Interviewer: How does a small protein grip a site where oily side chains sit among charged ones, and where backbone groups must trade water for a new hydrogen-bonding partner? That is the problem posed by this RNA-binding protein from Comamonadaceae, or possibly one domain of it.

The target sequence is: MTPFFLDGKMLTMQGVFYPTGYIMAMLPDRDSANAVGREMAAHPGGGQVSLVEPAEVISIIGGTVKGTDDGSGMPSAGSEAATVREFVELAQKGHCGMLIEVPDDANLQRAKDVLHAHNFSYAQRYRMLVIEDIT

The starting minibinder is: QRYRLAFIPNEEPFEIDDDIVEEMKEDLLDLKDFSLDTLRALIYDVFGYYIKENGLEGFEDLSDDTKEKKEELLEYVEELDNQ

Backbone model:
């Protein structure tokens, strides 16, 4: 796994967390997150995988949507900010984050299988126009 | 699923080329259960951002190639709505 950095590419030009090409997932505990990270990193064709500690979810990711009334620019129900608030809520309960790069459909399916095997709590795939639920 | 309510790209420069059009079609296909007005609004948000960032006054100032791309996307979502 690589250390977590909030790369500028993971932010919109307005500074909102939108890691296009990634899954952001929350796992119930650190052991589950570490297992997901090891299993994803074990495949040589995969993308980067980073553990995001609960405090980092709250402060760094949560910080990208704090205090901005125009962060979404429109009615924000079902928006980028609402998704980030779900991540923060789970992190406040001790859930641990995983940022999983998804370079192709094969890695997407592998990520889904690994997440399901470890009882992920909440996961969203970020695409150009879509924040897609991982179910 | 959620859709991006206010399109602002992650990086500059933002160009609307064939790769962007194809990426938009893939996303719009996955959003086909939303209303036609919603899908049109997403398209207008992308082109509206492009207009603003290039100092244009409106859709009529787009190049012919860019207008063709906009119409291609609008026709595509109309086709999805008819299915």
């Amino acid at each position: 796994m690589t250390p977590f950095f909030l790369d500028g590419k993971m932010l919109t030009m307005q500074g909102v967390f939108y890691p296009t090409g990634y899954i952001m997932a929350m796992l119930p505990d650190r052991d589950s997150a570490n297992a997901v990270g090891r299993e994803m990193a074990a495949h040589p064709g995969g993308g980067q995988v980073s553990l995001v500690e609960p405090a980092e979810v709250i402060s760094i990711i949560g910080g990208t949507v704090k205090g901005t009334d125009d962060g979404s620019g429109m009615p924000s129900a079902g928006s980028e900010a609402a998704t980030v608030r779900e991540f923060v809520e789970l992190a406040q309960k001790g859930h641990c984050g995983m940022l999983i790069e998804v370079p192709d459909d094969a890695n997407l399916q592998r990520a889904k299988d690994v997440l399901h095997a470890h009882n992920f709590s909440y996961a969203q795939r970020y695409r150009m126009l879509v924040i897609e639920d991982i179910t | 699923q959620r859709y991006r309510l206010a399109f602002i790209p992650n990086e500059e420069p933002f160009e609307i080329d064939d790769d962007i059009v194809e990426e938009m079609k893939e996303d719009l296909l996955d959003l086909k259960d939303f209303s036609l007005d919603t899908l049109r609004a997403l398209i207008y948000d992308v082109f509206g951002y492009y207009i603003k960032e290039n100092g244009l006054e409106g859709f009529e100032d787009l190049s012919d190639d860019t207008k063709e791309k906009k119409e291609e996307l609008l026709e595509y979502v109309e086709e999805l709505d008819n299915q």

Designer: The structures and binding effects here, however plausible, are computed predictions rather than measurements. Each variant builds on the template, meaning the best design so far.

Interviewer: With L5M and I8E, does the binder become less sticky toward the target?

Designer: No, it is predicted to be about equally sticky. In the binder's strand, position 5 leaves target M74, S76 and S79 for G78 and a backbone hydrogen bond to E80. In the following loop, E8 loses target T12 but hydrogen-bonds to Q14 and takes over binder P9's backbone bond with target M13. These trades may cancel, and the template stays.

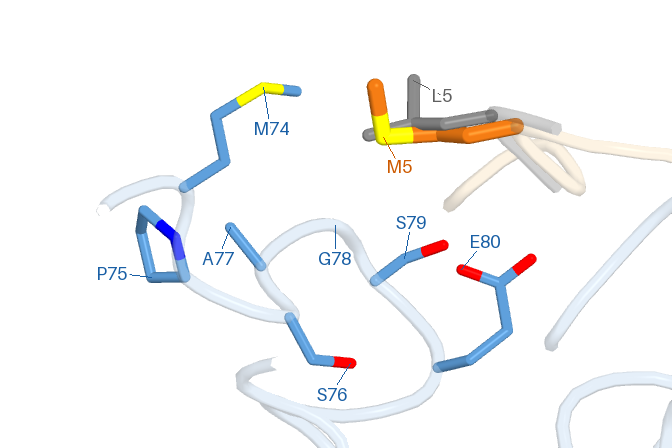
L5M near target M74, S76, G78, S79 and E80, with the old side chain gray, the new one orange and target residues blue. The close-ups each come from a single predicted structure, whose polar contacts are dashed; only those that persist from model to model count as bonds in the text.

Interviewer: Is the effect of R2K with L5V on affinity positive, negative or null?

Designer: Essentially null in the prediction, so neither is kept. Near the binder's N-terminus, K2 swaps arginine's hydrogen bonds to target T83 and Y122 for one to Q124 and a salt bridge with D133. The shorter V5 loses leucine's packing, but its backbone bonds to target E80.

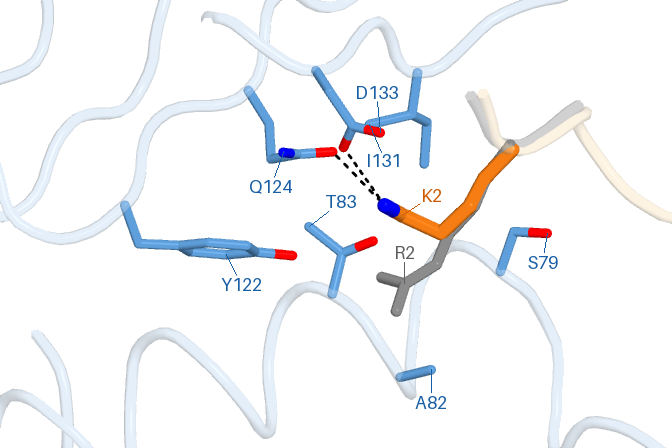
R2K with target T83, Y122, Q124, I131 and D133.

Interviewer: Is the variant with Y3N and D27W a stronger binder?

Designer: No, it is predicted to be far weaker, and is dropped. It has no reliable pose, so only the old contacts offer clues. Binder Y3 merely grazes the target, whereas D27, in the first helix, pairs with target R127 and hydrogen-bonds to the backbone of M128 and L129. Tryptophan cannot mimic that carboxylate, making D27W the likelier cause.

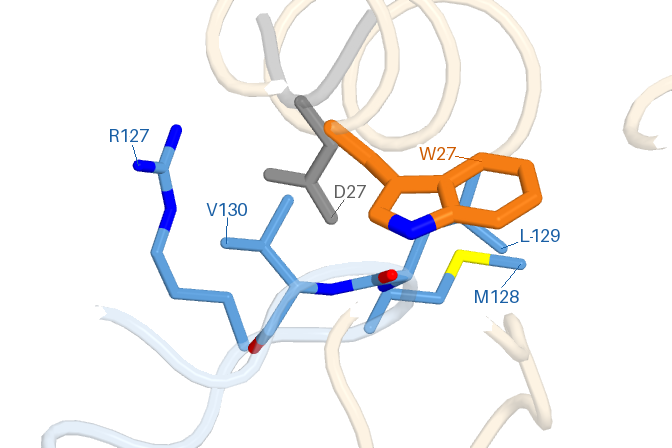
D27W, laid onto the earlier pose, with target R127, M128, L129 and V130.

Interviewer: Do Q1E and L28Y make the binder less sticky?

Designer: Yes, far less by prediction, with no trustworthy pose, so the template stands. Binder Q1 lies against target V130 and E132, where a glutamate could be repelled. Binder L28 meets target L129 from the first helix, where tyrosine may be too bulky. Either could be responsible.

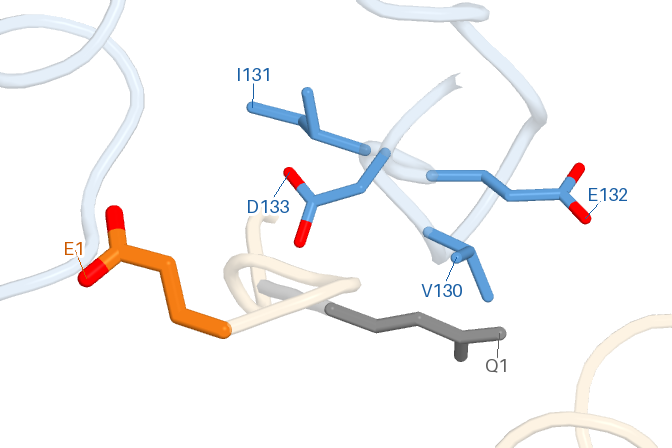
Q1E, laid onto the earlier pose, near target V130 and E132.

Interviewer: What is the effect of E11L and E26D on affinity?

Designer: About null, as modelled, and neither carries forward. Loop residue L11 finds no lasting partner, and helix residue D26 loses a backbone hydrogen bond to target R127. The pose shifts, moving binder R2's backbone pairing from target I131 to D133, without apparent benefit.

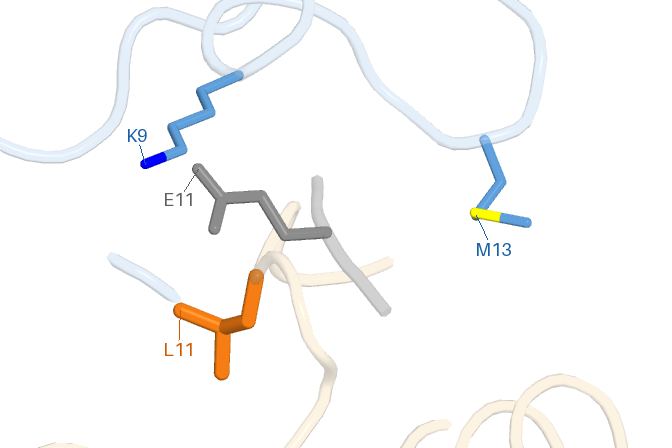
E11L near target K9 and M13.

Interviewer: Do I8M and E11A give a stronger binder?

Designer: Yes, stronger in the prediction, and this becomes the template. M8 only brushes the target where isoleucine nestled against T12, M13 and Q14, but binder A11 gains a backbone hydrogen bond with target L11. The pose shifts here too, pairing binder R2 with target D133. The previous variant makes that move without gain, so the new loop bond may matter more, though neither change is isolated.

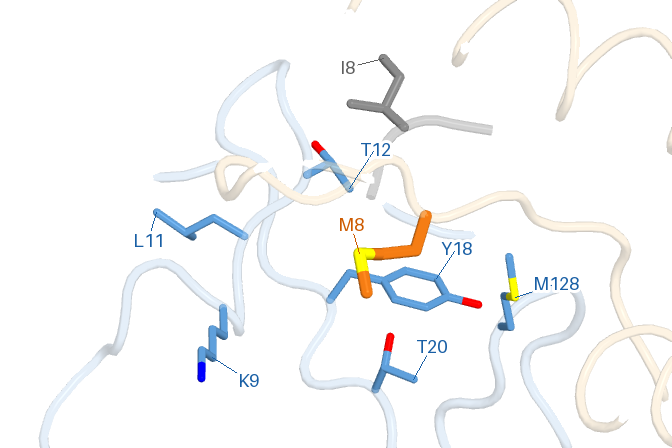
I8M, with the old binder laid onto the new pose, near target T12, Y18 and M128.

Interviewer: With Q1M and I20M, is the binder less sticky?

Designer: Yes, it is predicted to be less sticky, so both are left behind. Position 1 remains marginal, and position 20 in the first helix still meets target M128. Binder L5 loses a backbone hydrogen bond to target S79, and binder D27 loses contact with target V130, so the cost may be indirect.

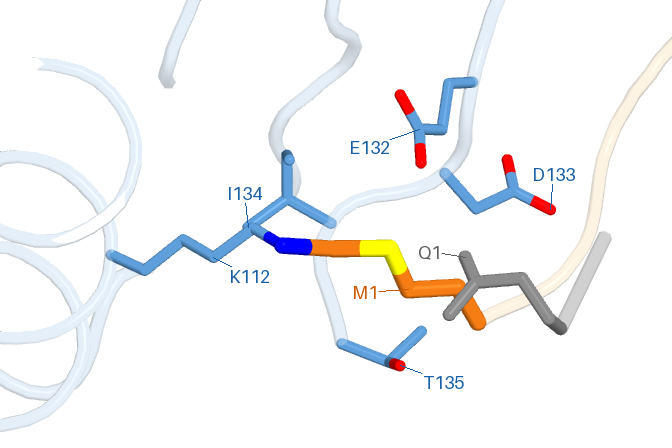
Q1M near target E132, D133 and T135.

Interviewer: Is the effect of R2K, Y3E and A11L positive, negative or null?

Designer: Strongly negative for predicted affinity, and the template stays. K2 keeps the backbone bond with target D133, but E3 puts a negative charge beside target E132, where tyrosine rested. Binder L11 reaches target M128 but forfeits the backbone bond with target L11. Repulsion and that lost bond are both plausible causes.

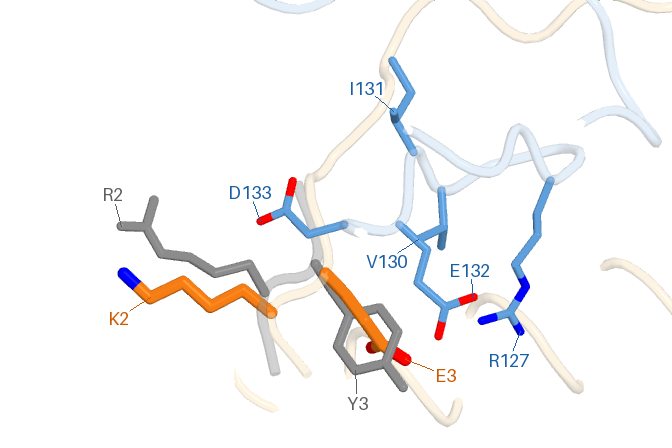
Y3E and R2K with target V130, E132 and D133.

Interviewer: Is the variant pairing R2K with N10P a stronger binder?

Designer: Yes, it is computed to be stronger, and both changes enter the template. K2 preserves the backbone pairing with target D133. Where N10 hardly engaged, P10 settles against target M128, as does binder F7, while binder M8 reaches target L11. Proline restricts the backbone and may organize this loop for nonpolar contact, although lysine could contribute too.

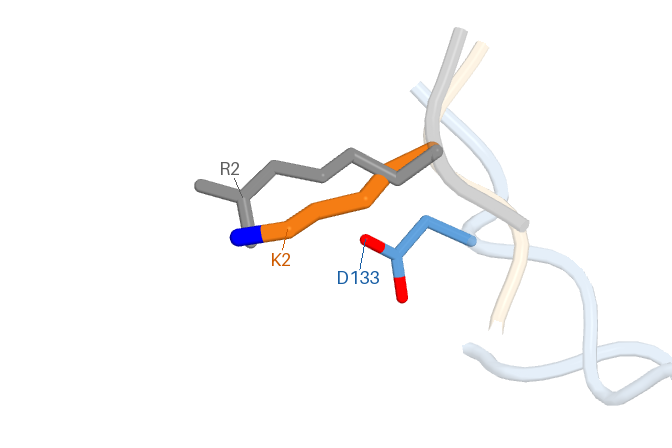
R2K beside target D133.

Interviewer: Do F7N and L36P leave the binder less sticky?

Designer: Yes, much less in the prediction, so neither stays. Position 7 abandons target M128 and L129 for a hydrogen bond to S76, and binder M8 loses target L11 and Y18. Position 36 has no stable target contact, but proline could disturb the second helix there.

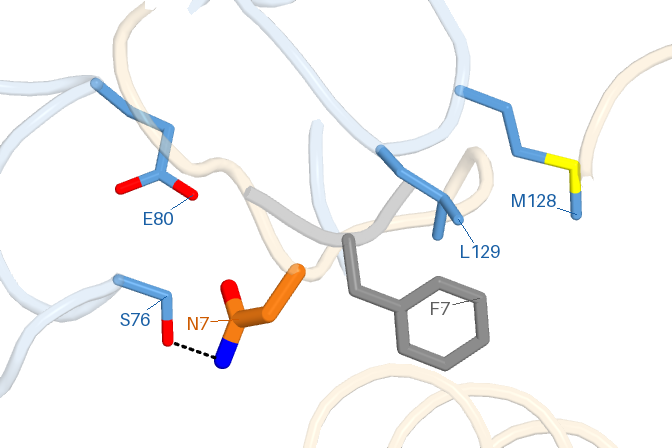
F7N with target S76, E80, M128 and L129.

Interviewer: How do P10F, I20E and E23K affect affinity?

Designer: Very negatively, as modelled, and the template holds. The pose shifts, F10 loses proline's contact with target M128, and binder F7 leaves target M128 and L129. E20 and K23 both touch M128, but charged groups are probably poor company for an oily methionine. The three effects cannot be separated.

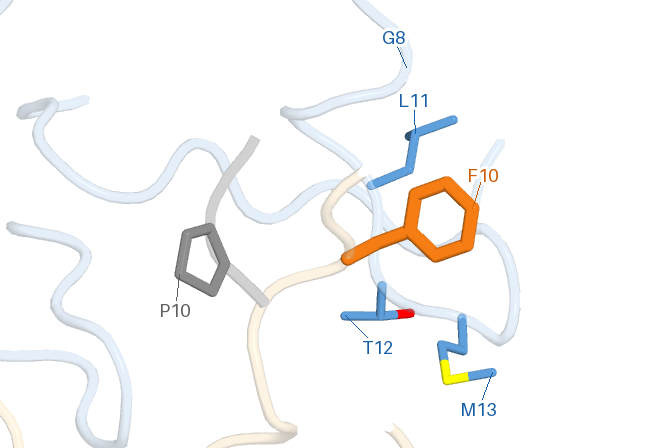
P10F, with the old binder laid onto the new pose, near target L11, T12 and M13.

Interviewer: Do E12Q and L80I make a stronger binder?

Designer: No, a far weaker one is predicted, and both are dropped. Loop residue Q12 picks up target K9, while position 80 in the third helix has no steady target partner either way. Binder F7 loses target M128 and L129, and binder M8 loses target L11. The contacts don't explain why such mild changes unsettle the loop.

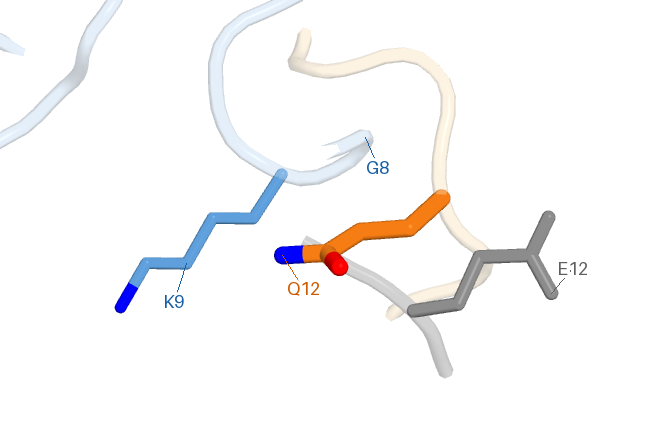
E12Q, with the old binder laid onto the new pose, near target G8 and K9.

Interviewer: With F7N and P13A, does the binder become less sticky?

Designer: Yes, it is expected to be less sticky, so the template remains. In a shifted pose, N7 trades the ring's packing for a backbone hydrogen bond to target E80, and A13 only skims target M128. Both variants containing F7N lose ground, suggesting that position 7 needs a nonpolar side chain, though neither tests it alone.

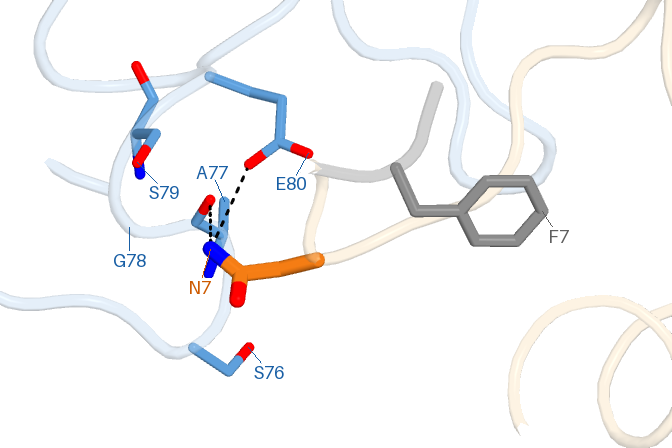
F7N, with the old binder laid onto the new pose, near target S76, S79 and E80.

Interviewer: Is the effect of Q1Y, L28I and D30W positive, negative or null?

Designer: Sharply negative for computed affinity, and none is kept. Y1 gains a hydrogen bond to target K112, but I28 nearly loses target L129. In the same helix, W30 lies against target E132 and gives up aspartate's salt bridge with R127. Binder E26 forms its own bridge to R127, apparently without making up for the losses.

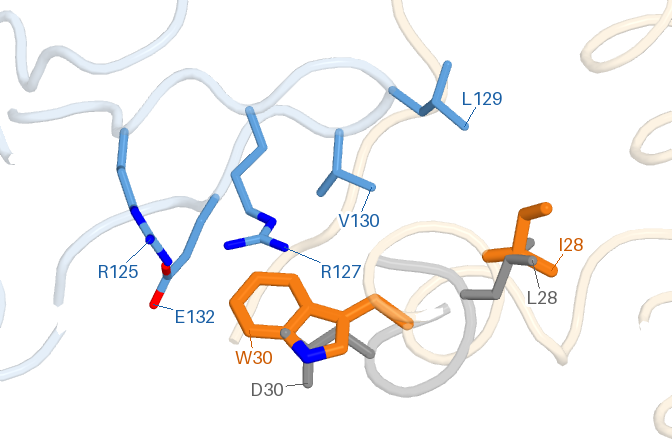
D30W and L28I with target R127, L129 and E132.

Interviewer: Is the variant with Q1N and M8F a stronger binder?

Designer: No, it is predicted to be weaker, and is set aside. Position 1 stays peripheral. F8 keeps target T12 and Y18 and adds E80, but loses L11 and the backbone bond with M128. Binder F7 and P10 also leave that methionine, while binder P9 engages target M13. The rigid ring may fit less comfortably here.

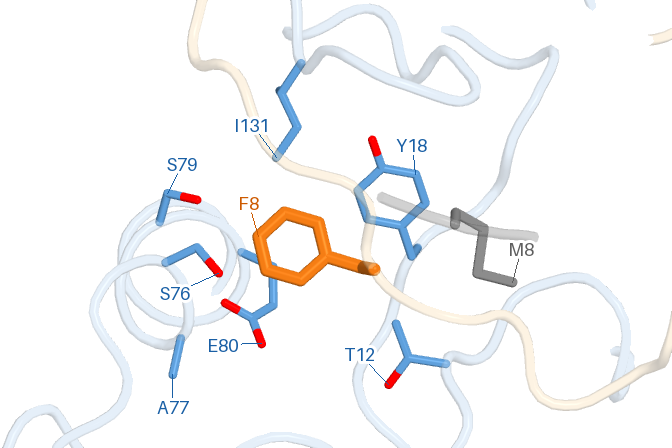
M8F with target T12, Y18 and E80.

Interviewer: Do R4W and L42V make it less sticky?

Designer: Yes, far less, as modelled, so the template is unchanged. From the strand, R4 hydrogen-bonds to target Q124 and forms a salt bridge with D133. Tryptophan keeps the backbone pairing with target I131 and hydrogen-bonds to D133, but loses the Q124 bond and the charge pairing. V42, in the second helix, still reaches target L129, so R4W is the likelier cause.

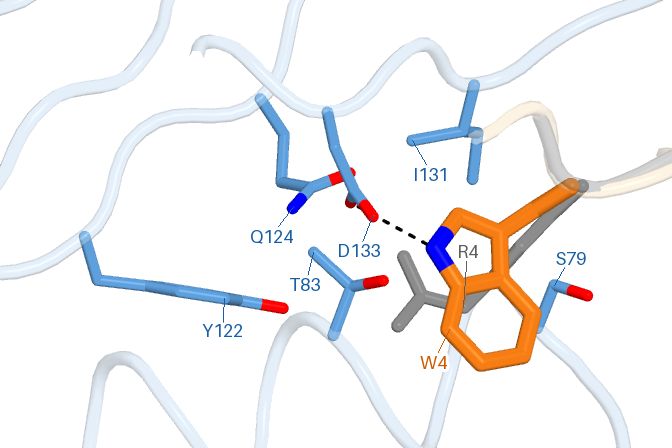
R4W with target S79, Q124, I131 and D133.

Interviewer: What effect do M8E and D37K have on affinity?

Designer: A large negative one is predicted, and neither is retained. E8 loses target L11, Y18 and the backbone bond with M128, and sits close to E80, where like charges probably repel. Position 37, in the second helix, has no lasting target contact. Glutamate at 8 is tolerated in the first variant, but there it hydrogen-bonds to target Q14, so its cost seems to depend on the loop's placement.

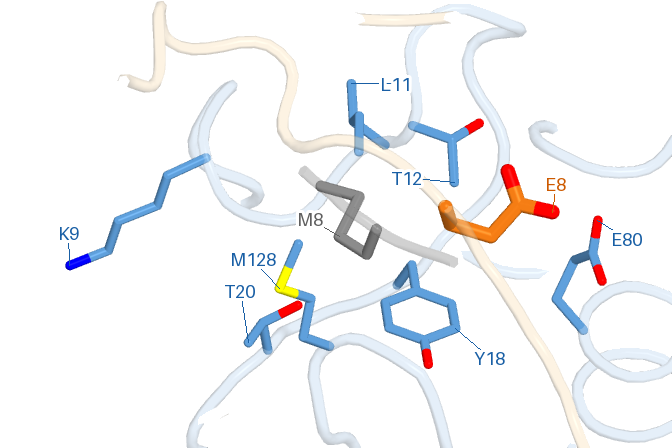
M8E with target L11, T12, Y18, E80 and M128.

Interviewer: Do L5P, M8I and L31V give a stronger binder?

Designer: Yes, stronger by prediction, and this is the new template. P5 only grazes target L129, and V31 preserves the first helix's contact with target V130. I8 rests against target T12, Y18 and E80, and binder P9 gains packing and a backbone bond with target M13, while binder F7 and P10 release target M128. The M8F variant rearranges much the same way yet fares worse, so these contacts alone don't explain the gain. Isoleucine may fit better, or either accompanying change may help.

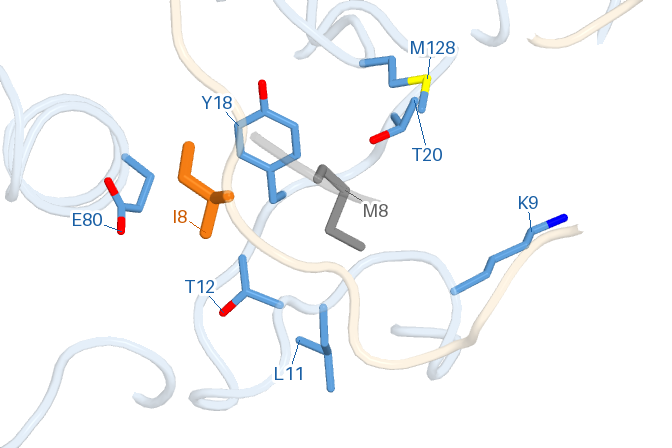
M8I with target L11, T12, Y18, E80 and M128.

Interviewer: With D30E and V46W, is the binder less sticky?

Designer: Yes, it is predicted to be much less sticky, and the template stands. E30 still touches target R127 but loses the salt bridge despite keeping its charge. In the second helix, position 46 moves from target M128 to L129, which binder F7 loses. Glutamate's extra length and tryptophan's bulk could each spoil the fit.

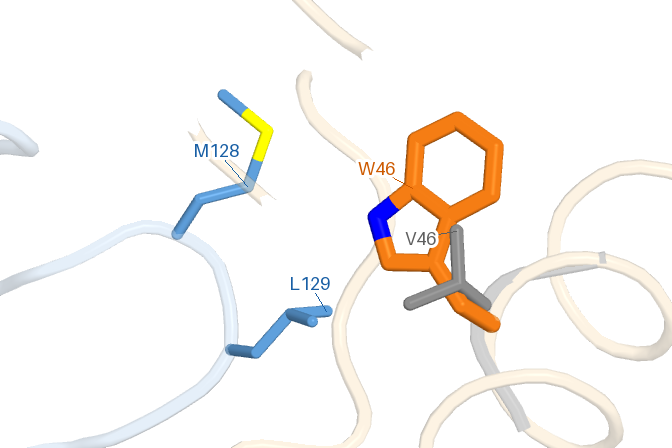
V46W, with the old binder laid onto the new pose, near target M128 and L129.

Interviewer: Which design comes out best overall?

Designer: The one carrying R2K, L5P, N10P, E11A and L31V, with position 8 back at isoleucine. It is predicted to bind far better than the start, with a confidently modelled interface.

Its sequence is: QKYRPAFIPPAEPFEIDDDIVEEMKEDLLDVKDFSLDTLRALIYDVFGYYIKENGLEGFEDLSDDTKEKKEELLEYVEELDNQ

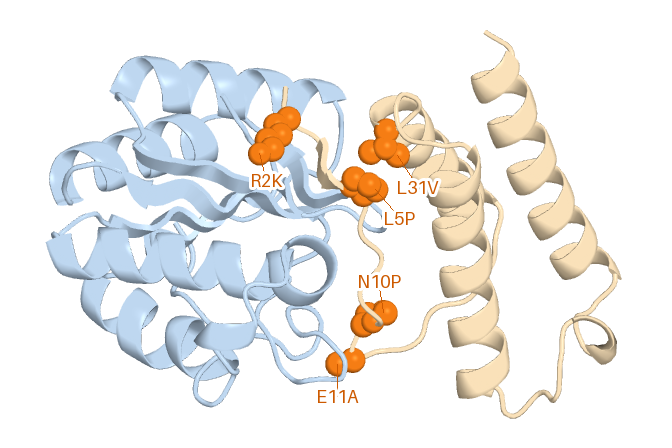
The whole final complex, with the target pale blue, the binder pale orange and side chains that differ from the start as orange spheres.

Interviewer: What does this target want from a binder?

Designer: The predictions favor nonpolar cover for target M128 and L129, supplied by binder F7, F14, I20, M24, L28, L42 and V46. Beside that patch, they favor short acidic side chains at binder 27 and 30 to pair with target R127, with D27 also bonding to the target's backbone.

They also favor backbone pairing, from binder K2, R4 and A6 to target D133, I131 and L129, and from binder P9 and A11 to target M13 and L11. Binder R4 adds a positive charge facing target D133, and binder Y3 covers target V130 and E132. The best loop has isoleucine at 8, proline at 10 and a small residue at 11.

Because the changes come in groups, individual warnings are inferences. Still, the predictions argue against new acids facing target E80 or E132, a polar residue at binder 7, bulky aromatics at 27, 28, 30 or 46, and giving up the salt bridges that border the nonpolar patch.